The target, a DUF982 domain-containing protein from Hyphomicrobiales: MKPDLFTTPVNVLVGLGLPTPIHSVTDAYQLLMDWRGSPHDGAKAMALKACKAALKGEIDPDVARGVFVAYAEKHDLLAPDVAAPAFKRAHSRNPHTC

The starting design, a minibinder of 85 residues: MSEAEYAKMKLEQMAPYMSAAVIKLLIRKVRKFNRMMYGGMVEEGASRRELRRYRRGHEEVMRVLKRLYKRAAREEAAAAKGGNQ

The two are predicted to dock like this:
Amino acid sequence: MKPDLFTTPVNVLVGLGLPTPIHSVTDAYQLLMDWRGSPHDGAKAMALKACKAALKGEIDPDVARGVFVAYAEKHDLLAPDVAAPAFKRAHSRNPHTC
Amino acid sequence: MSEAEYAKMKLEQMAPYMSAAVIKLLIRKVRKFNRMMYGGMVEEGASRRELRRYRRGHEEVMRVLKRLYKRAAREEAAAAKGGNQ
């Protein structure tokens, strides 16, 4: 297990709005650094600081996760959960899927 | 592969794992997300070509999501009618 993994991934919208699971502090940090068009505010600054501290081993990855989620939630960047309802649909015929 | 083509492919792969309710919520969130991102790109000085490409990609993604929503809703209505026996 990588030392910077989140206990549970964070699903966020990226690019054209594609739901994307973020599994680690490294991935969250990279996204925050490269997230073109994302809001630049105190919540972003806190998330960057928390991710950097977690990468140094100064705080738990899941603490950084919480700060990252707070930023994403503030700006409505969280993707919906896709696991439970869609899983049930996977058992039916898919006449219109490729 | 363009960003739009990639996004469409991934959304179609995810479709069996998304309920109609989840897709409907996703449509609202993606529309809001793309408005925010477009505005941010304008503020950062993105070219007219870049903005046009982003808007066109957004329209393509929304078309796919709406199609996937209708399919999921139809399948769930059929399953609910037959599945409660």
């Amino acid at each position: 297990m990588k030392p910077d993994l989140f206990t549970t991934p964070v699903n966020v919208l990226v690019g054209l709005g594609l739901p994307t699971p973020i599994h680690s502090v490294t991935d969250a940090y990279q996204l925050l650094m490269d997230w073109r068009g994302s809001p630049h505010d105190g919540a972003k600054a806190m998330a960057l600081k928390a991710c950097k501290a977690a990468l140094k081993g100064e705080i738990d990855p899941d603490v950084a996760r919480g700060v990252f989620v707070a930023y994403a939630e503030k700006h409505d960047l969280l993707a919906p959960d896709v696991a439970a309802p869609a899983f049930k649909r996977a058992h039916s015929r898919n006449p219109h899927t490729c | 592969m363009s960003e739009a083509e990639y996004a469409k492919m991934k959304l179609e792969q995810m479709a069996p794992y998304m309920s109609a309710a989840v897709i409907k919520l996703l449509i609202r969130k993606v529309r809001k997300f793309n408005r925010m991102m477009y505005g941010g790109m304008v503020e950062e000085g993105a070219s007219r070509r870049e903005l046009r490409r982003y808007r066109r990609g957004h329209e393509e993604v929304m078309r796919v999501l709406k199609r996937l929503y209708k399919r999921a809703a139809r399948e769930e209505a059929a399953a609910a009618k037959g599945g409660n026996q």

The site on the target was made mostly of strands and loops. Its segment from L13 to P19 offered nonpolar side chains and accessible backbone, the loop from W35 to P39 carried the positive charge of R36, and the stretch from H75 onward placed the acidic D76 ahead of L77, P80 and V82. The binder laid its second helix across all three parts, while its first and third helices added contacts around target L16 and elsewhere. All structures and outcomes described here were computed, and none was measured in an experiment.

Each step made one mutation in the baseline, the best design up to that point. With E3D, in the first helix of the starting design, the binder was predicted to bind about as well as before. Binder E3 had rested against target L16, whereas aspartate, shorter by one methylene, only grazed it. Elsewhere, binder M41 met target R36, binder E44 lost its salt bridge to that arginine, and binder Y17 parted from target A86. Close packing from position 3 seemed dispensable, and the mutation was not kept.

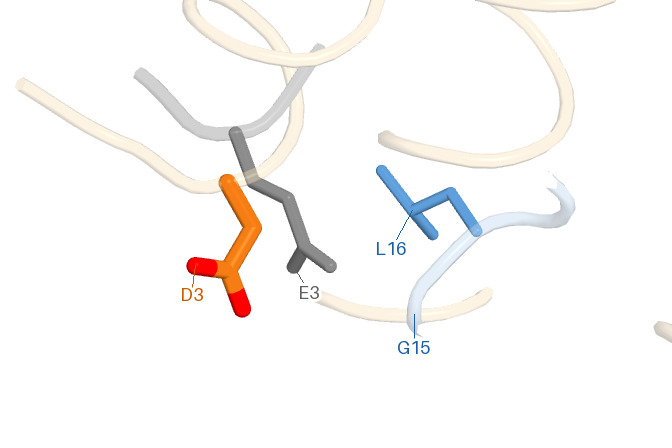
E3D beside target G15 and L16, with the old side chain in gray, the new one in orange and target residues in blue. Throughout, dashed lines are the polar contacts of just the one model drawn; the text counts only contacts that most of the models share.

The E50K form of the binder was modelled to grip the target about as tightly as the baseline. Binder E50, in the third helix, had formed a salt bridge with target R36. Lysine, which shares the arginine's charge, found no lasting partner. Binder E44 also lost its hydrogen bond to the backbone of target G37, and binder Y17 its contact with target A86. Tolerance of a full charge reversal suggested that the bridge contributed little, and the baseline stood.

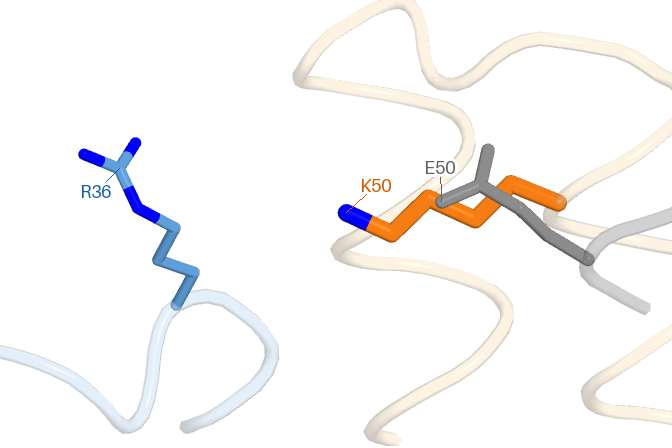
E50K shown with target R36.

The computed outcome of M36K for engagement of the target was essentially no change. In the binder's second helix, M36 had lain against target P39 and L77. Lysine gave up that packing and donated a hydrogen bond to the backbone of target H75, while the bond from binder E44 to target G37 disappeared. The new polar contact may have offset the losses, but methionine stayed.

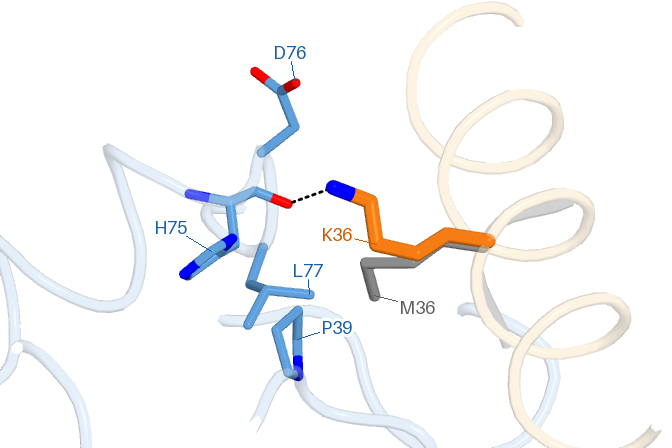
M36K among target P39, H75, D76 and L77.

With E3Q, the predicted hold of the binder on the target was much the same. Glutamine has the reach of glutamate without its charge, and it preserved the packing against target L16. Together with E3D, this implied that neither the charge nor the exact length mattered much here. The baseline kept E3.

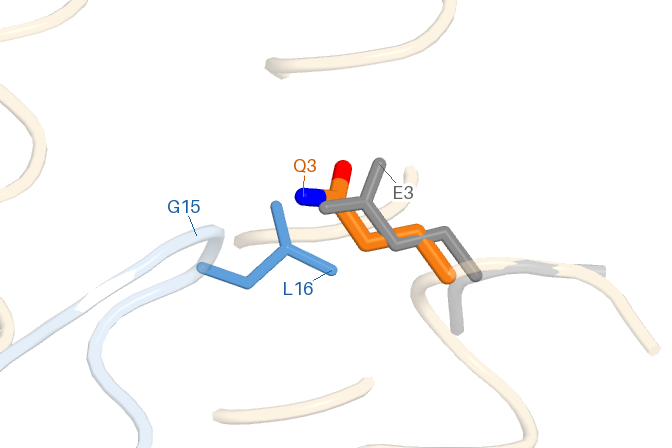
E3Q next to target G15 and L16.

Taken on its own, V30T appeared neutral for binding in the model. Binder V30, in the second helix, had sat against target G17, where the absence of a side chain lets a neighbor approach the backbone. Threonine, similar in shape but bearing a hydroxyl, only brushed target L13, L16 and G17, and binder Y17 left target A86. A small branched residue seemed to suffice even when somewhat polar, though the mutation was not adopted.

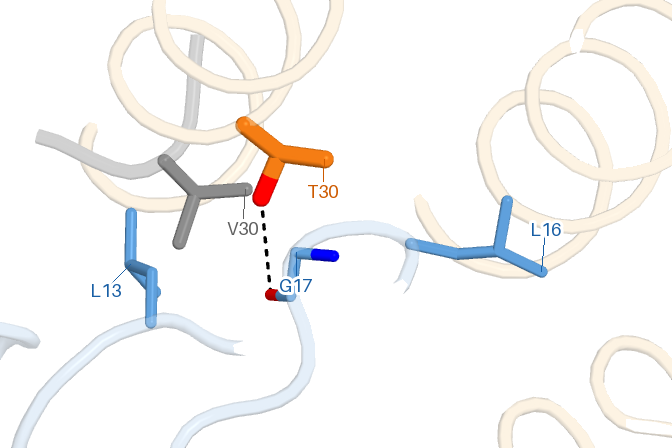
V30T with target L13, L16 and G17.

As for R71D, in the third helix, the binder was expected to bind much like the baseline. Neither arginine nor aspartate made a sustained contact with the target, and the only loss was the packing of binder Y17 against target A86. The reversed charge probably lay too far from the site to matter, and R71 remained.

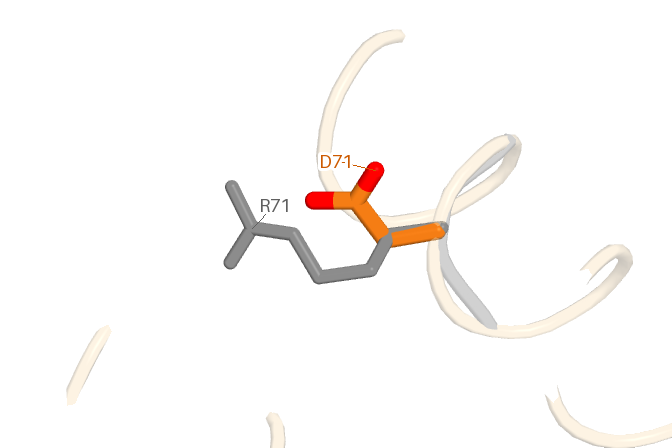
R71D, with the old binder laid onto the new pose and no target residue near enough to draw.

The R74A form was predicted to grip the target about as firmly as the baseline. Binder R74, roughly a turn farther along the same helix, had no steady partner on the target, and neither did alanine. The contact between binder Y17 and target A86 lapsed again. Trimming this long, charged side chain apparently removed nothing the interface needed, and the baseline was left as it was.

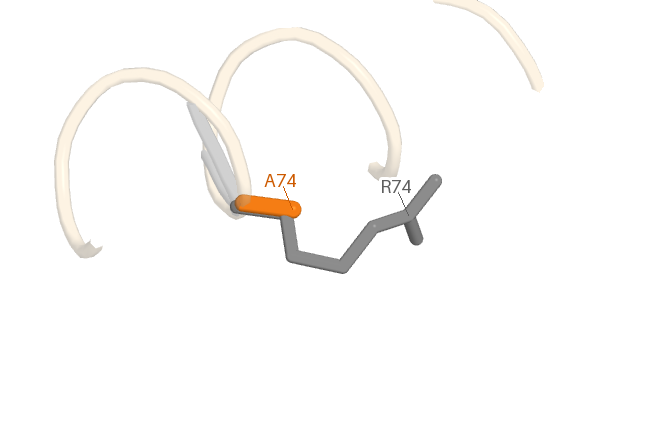
R74A, with the old binder superposed on the new pose and no target residue within drawing range.

The modelled result of V61L was no appreciable change in engagement. From the third helix, binder V61 had packed against target L16, and the larger leucine reached both L16 and G17. Binder Y17 meanwhile shifted from target A86 to A84. There seemed to be room for a larger aliphatic group but no reward for it, so valine was retained.

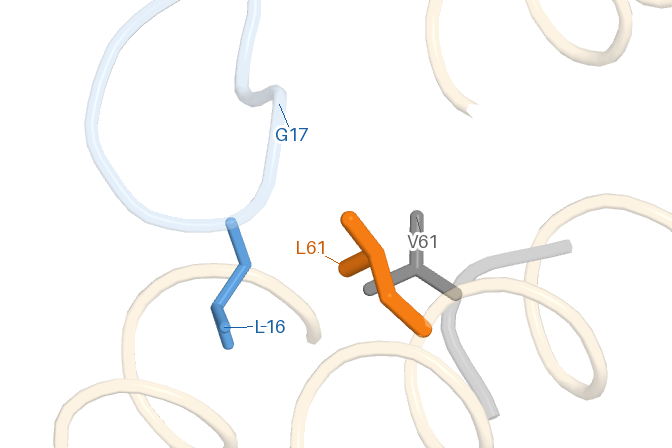
V61L against target L16 and G17.

With A72Q, the computed hold on the target stayed about level. Binder A72, in the third helix, had made no persistent contact, and the longer glutamine established none. Binder E44 lost its salt bridge to target R36 without evident cost, another hint that pairing with this arginine was of minor value. The mutation was set aside.

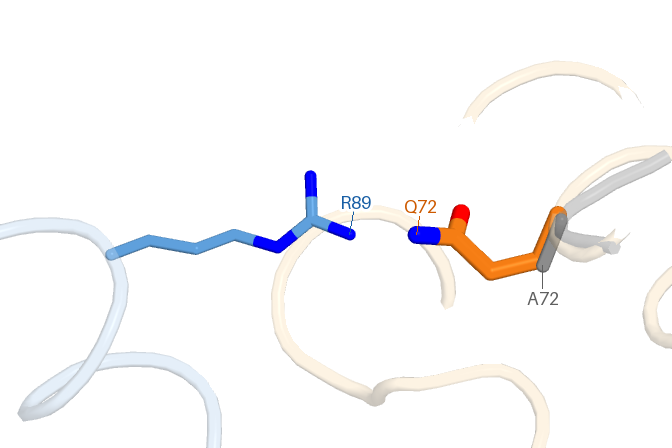
A72Q and target R89, with the old binder laid onto the new pose.

Taken alone, N34I was predicted to disfavor binding. Binder N34, in the second helix, had made a hydrogen bond to the backbone of target L16. Isoleucine packed against the same residue, but its side chain cannot form such a bond. Binder F33 also lost its contact with target L16, while binder M41 gained one with target R36. The likely lesson was that a nonpolar segment still has polar backbone groups, and covering them with hydrocarbon is a poor substitute for pairing with them. The baseline kept its asparagine.

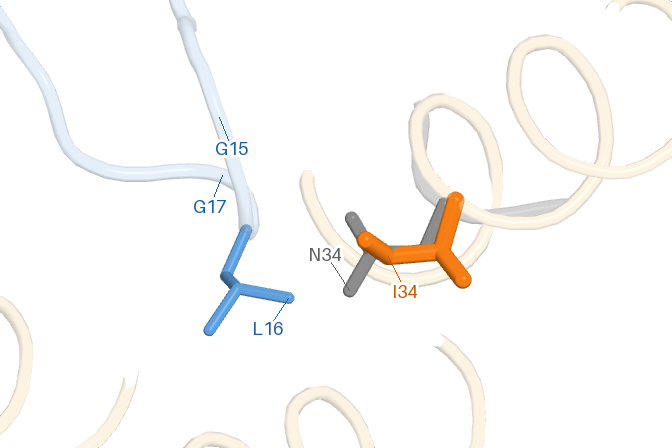
N34I beside target G15, L16 and G17.

Carrying A72D, the binder was expected to bind about as well as the baseline. Where alanine had no partner, aspartate formed a salt bridge with target R89, and binder M41 came against target R36. Alanine, glutamine and aspartate thus fared alike, perhaps because an ion pair outside the main site barely repays the water it displaces. The mutation was not carried forward.

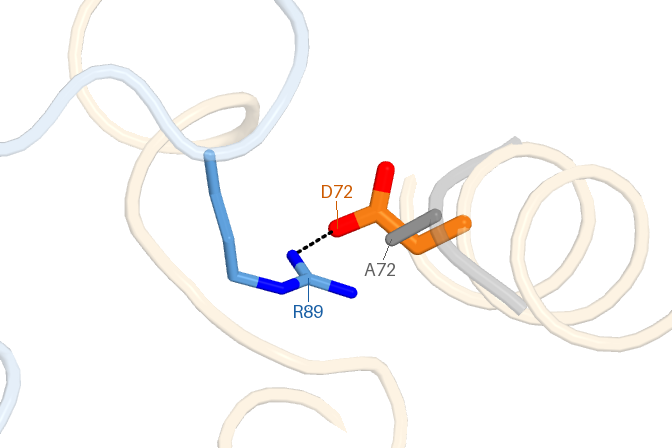
A72D shown with target R89.

The R74Q form gripped the target with about the same predicted strength. Glutamine, like the arginine it replaced, stayed out of regular contact, and the other interactions were undisturbed. This agreed with R74A in placing binder position 74 outside the interface, and the baseline did not change.

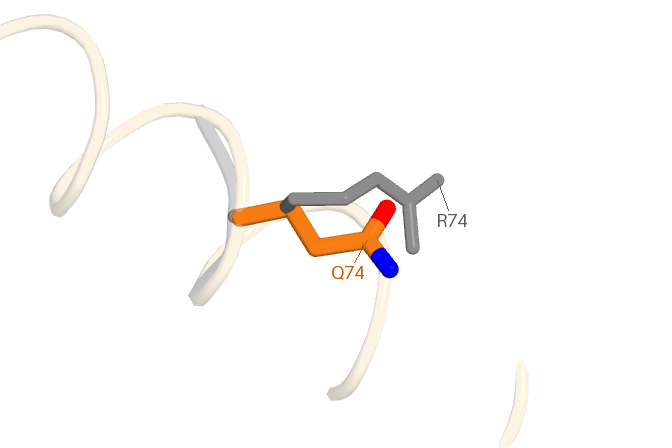
R74Q, with the old binder overlaid on the new pose and no target residue close enough to show.

The computed outcome of V61E for engagement of the target was a loss. Glutamate still lay against target L16, as valine had. Binder Y17 parted from target A86, but that had also happened in neutral steps, so the contacts alone did not explain the result. Since valine and leucine both served here, the probable cost was that of pressing a carboxylate, which prefers water, against a nonpolar side chain. The mutation was rejected.

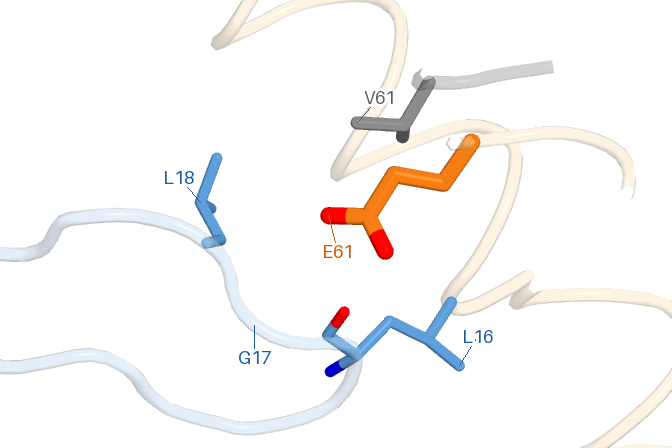
V61E with target L16, G17 and L18.

With E50Q, the modelled hold of the binder was essentially unchanged. The salt bridge to target R36 vanished, and glutamine took up no stable contact in its place. Binder E44 gained packing against that arginine and lost its hydrogen bond to the backbone of target G37. Negative, positive and neutral residues had now performed alike at binder position 50, which argued that its charge was of little consequence. The starting design remained the baseline.

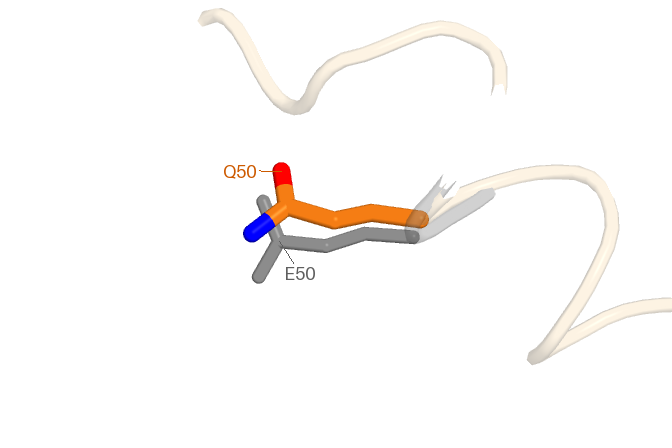
E50Q, with the old binder laid onto the new pose and no target residue near enough to draw.

Taken on its own, Y17R appeared to favor binding in the model. Binder Y17, at the end of the first helix, had packed against target A86, a contact that many earlier steps had shed without penalty. Arginine made only glancing contact with target V82 and A83, too little to account clearly for the gain. A flexible, well-hydrated side chain may simply have suited this edge of the site better than an aromatic ring. The Y17R design became the baseline.

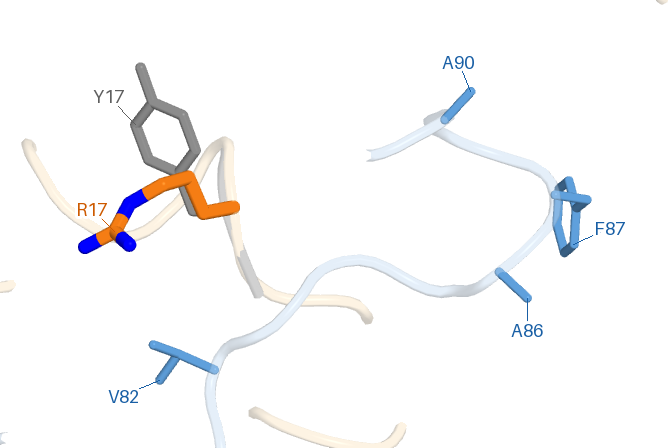
Y17R with target V82, A86, F87 and A90.

When F33W was added to this new baseline, the binder was predicted to bind the target more tightly. Binder F33, in the second helix, had touched target L13, V14, L16, G17 and L77. Tryptophan kept L13, V14 and L77, exchanged L16 and G17 for target W35 and G37, and formed a hydrogen bond to the backbone of target G15. Its neighbors adjusted as well. Binder K29 gained a hydrogen bond to the backbone of target L78, and binder M37 moved from target W35, G37 and S38 onto R36.

The indole ring is broader than a phenyl ring and has an NH donor, so it could span all three parts of the site while pairing with the backbone. That combination plausibly explained the gain, although its share could not be separated from that of the adjustments around it. F33W joined Y17R in the baseline.

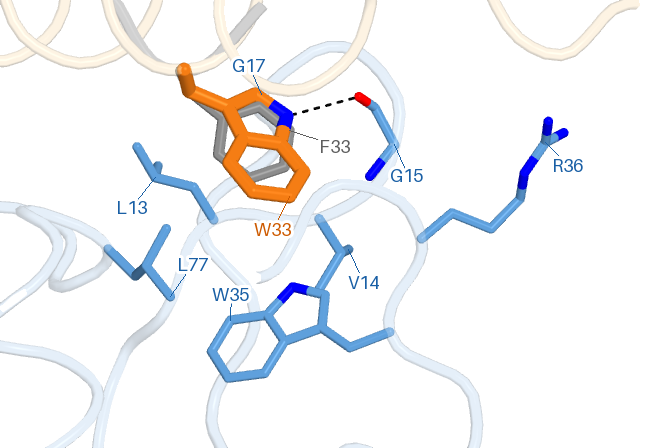
F33W among target L13, V14, G15, G17, W35, R36 and L77.

The H58E form of that double mutant was computed to grip the target about as tightly as the baseline. Histidine and glutamate alike only skimmed target L16 from the third helix, while binder W33 gained contact with target G17 and lost it with target W35. A carboxylate was probably tolerated here, unlike at binder position 61, because it was not pressed against the leucine. The mutation was not kept.

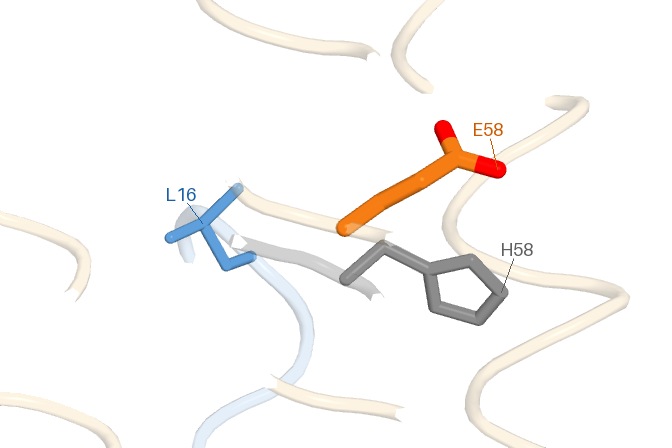
H58E beside target L16.

The best design overall carried Y17R and F33W, and was predicted to bind far better than the start, with a confidently modelled interface: MSEAEYAKMKLEQMAPRMSAAVIKLLIRKVRKWNRMMYGGMVEEGASRRELRRYRRGHEEVMRVLKRLYKRAAREEAAAAKGGNQ

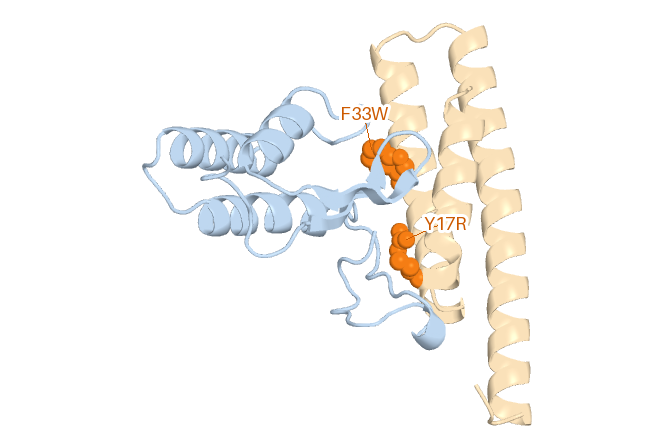
The whole final complex, with the target in pale blue, the binder in pale orange and the side chains changed by Y17R and F33W as orange spheres.

The predictions favored a binder that combined nonpolar packing with hydrogen bonds to the target's backbone. At binder position 33 they preferred tryptophan, which supplied both. At 34 they preferred asparagine, bonded to the backbone of target L16, and at 61 an aliphatic residue, valine or leucine, against the side chain of that same leucine. At 17 they preferred arginine to tyrosine, for less certain reasons. Other contacts were present but never tested by mutation: binder Y6, K10 and L11 covered target L18, binder V22, L25 and L26 surrounded target P80, binder K29 and K32 paired with target D76, and binder Y54 bonded to the backbone of target G15.

The changes to avoid, by these predictions, were trading the hydrogen bond at binder position 34 for hydrocarbon packing and placing a negative charge at 61. Binder positions 3, 30, 36, 50, 58, 71, 72 and 74 accepted the substitutions tried without benefit, and neither breaking a salt bridge to target R36 nor adding one to target R89 made much difference to predicted binding.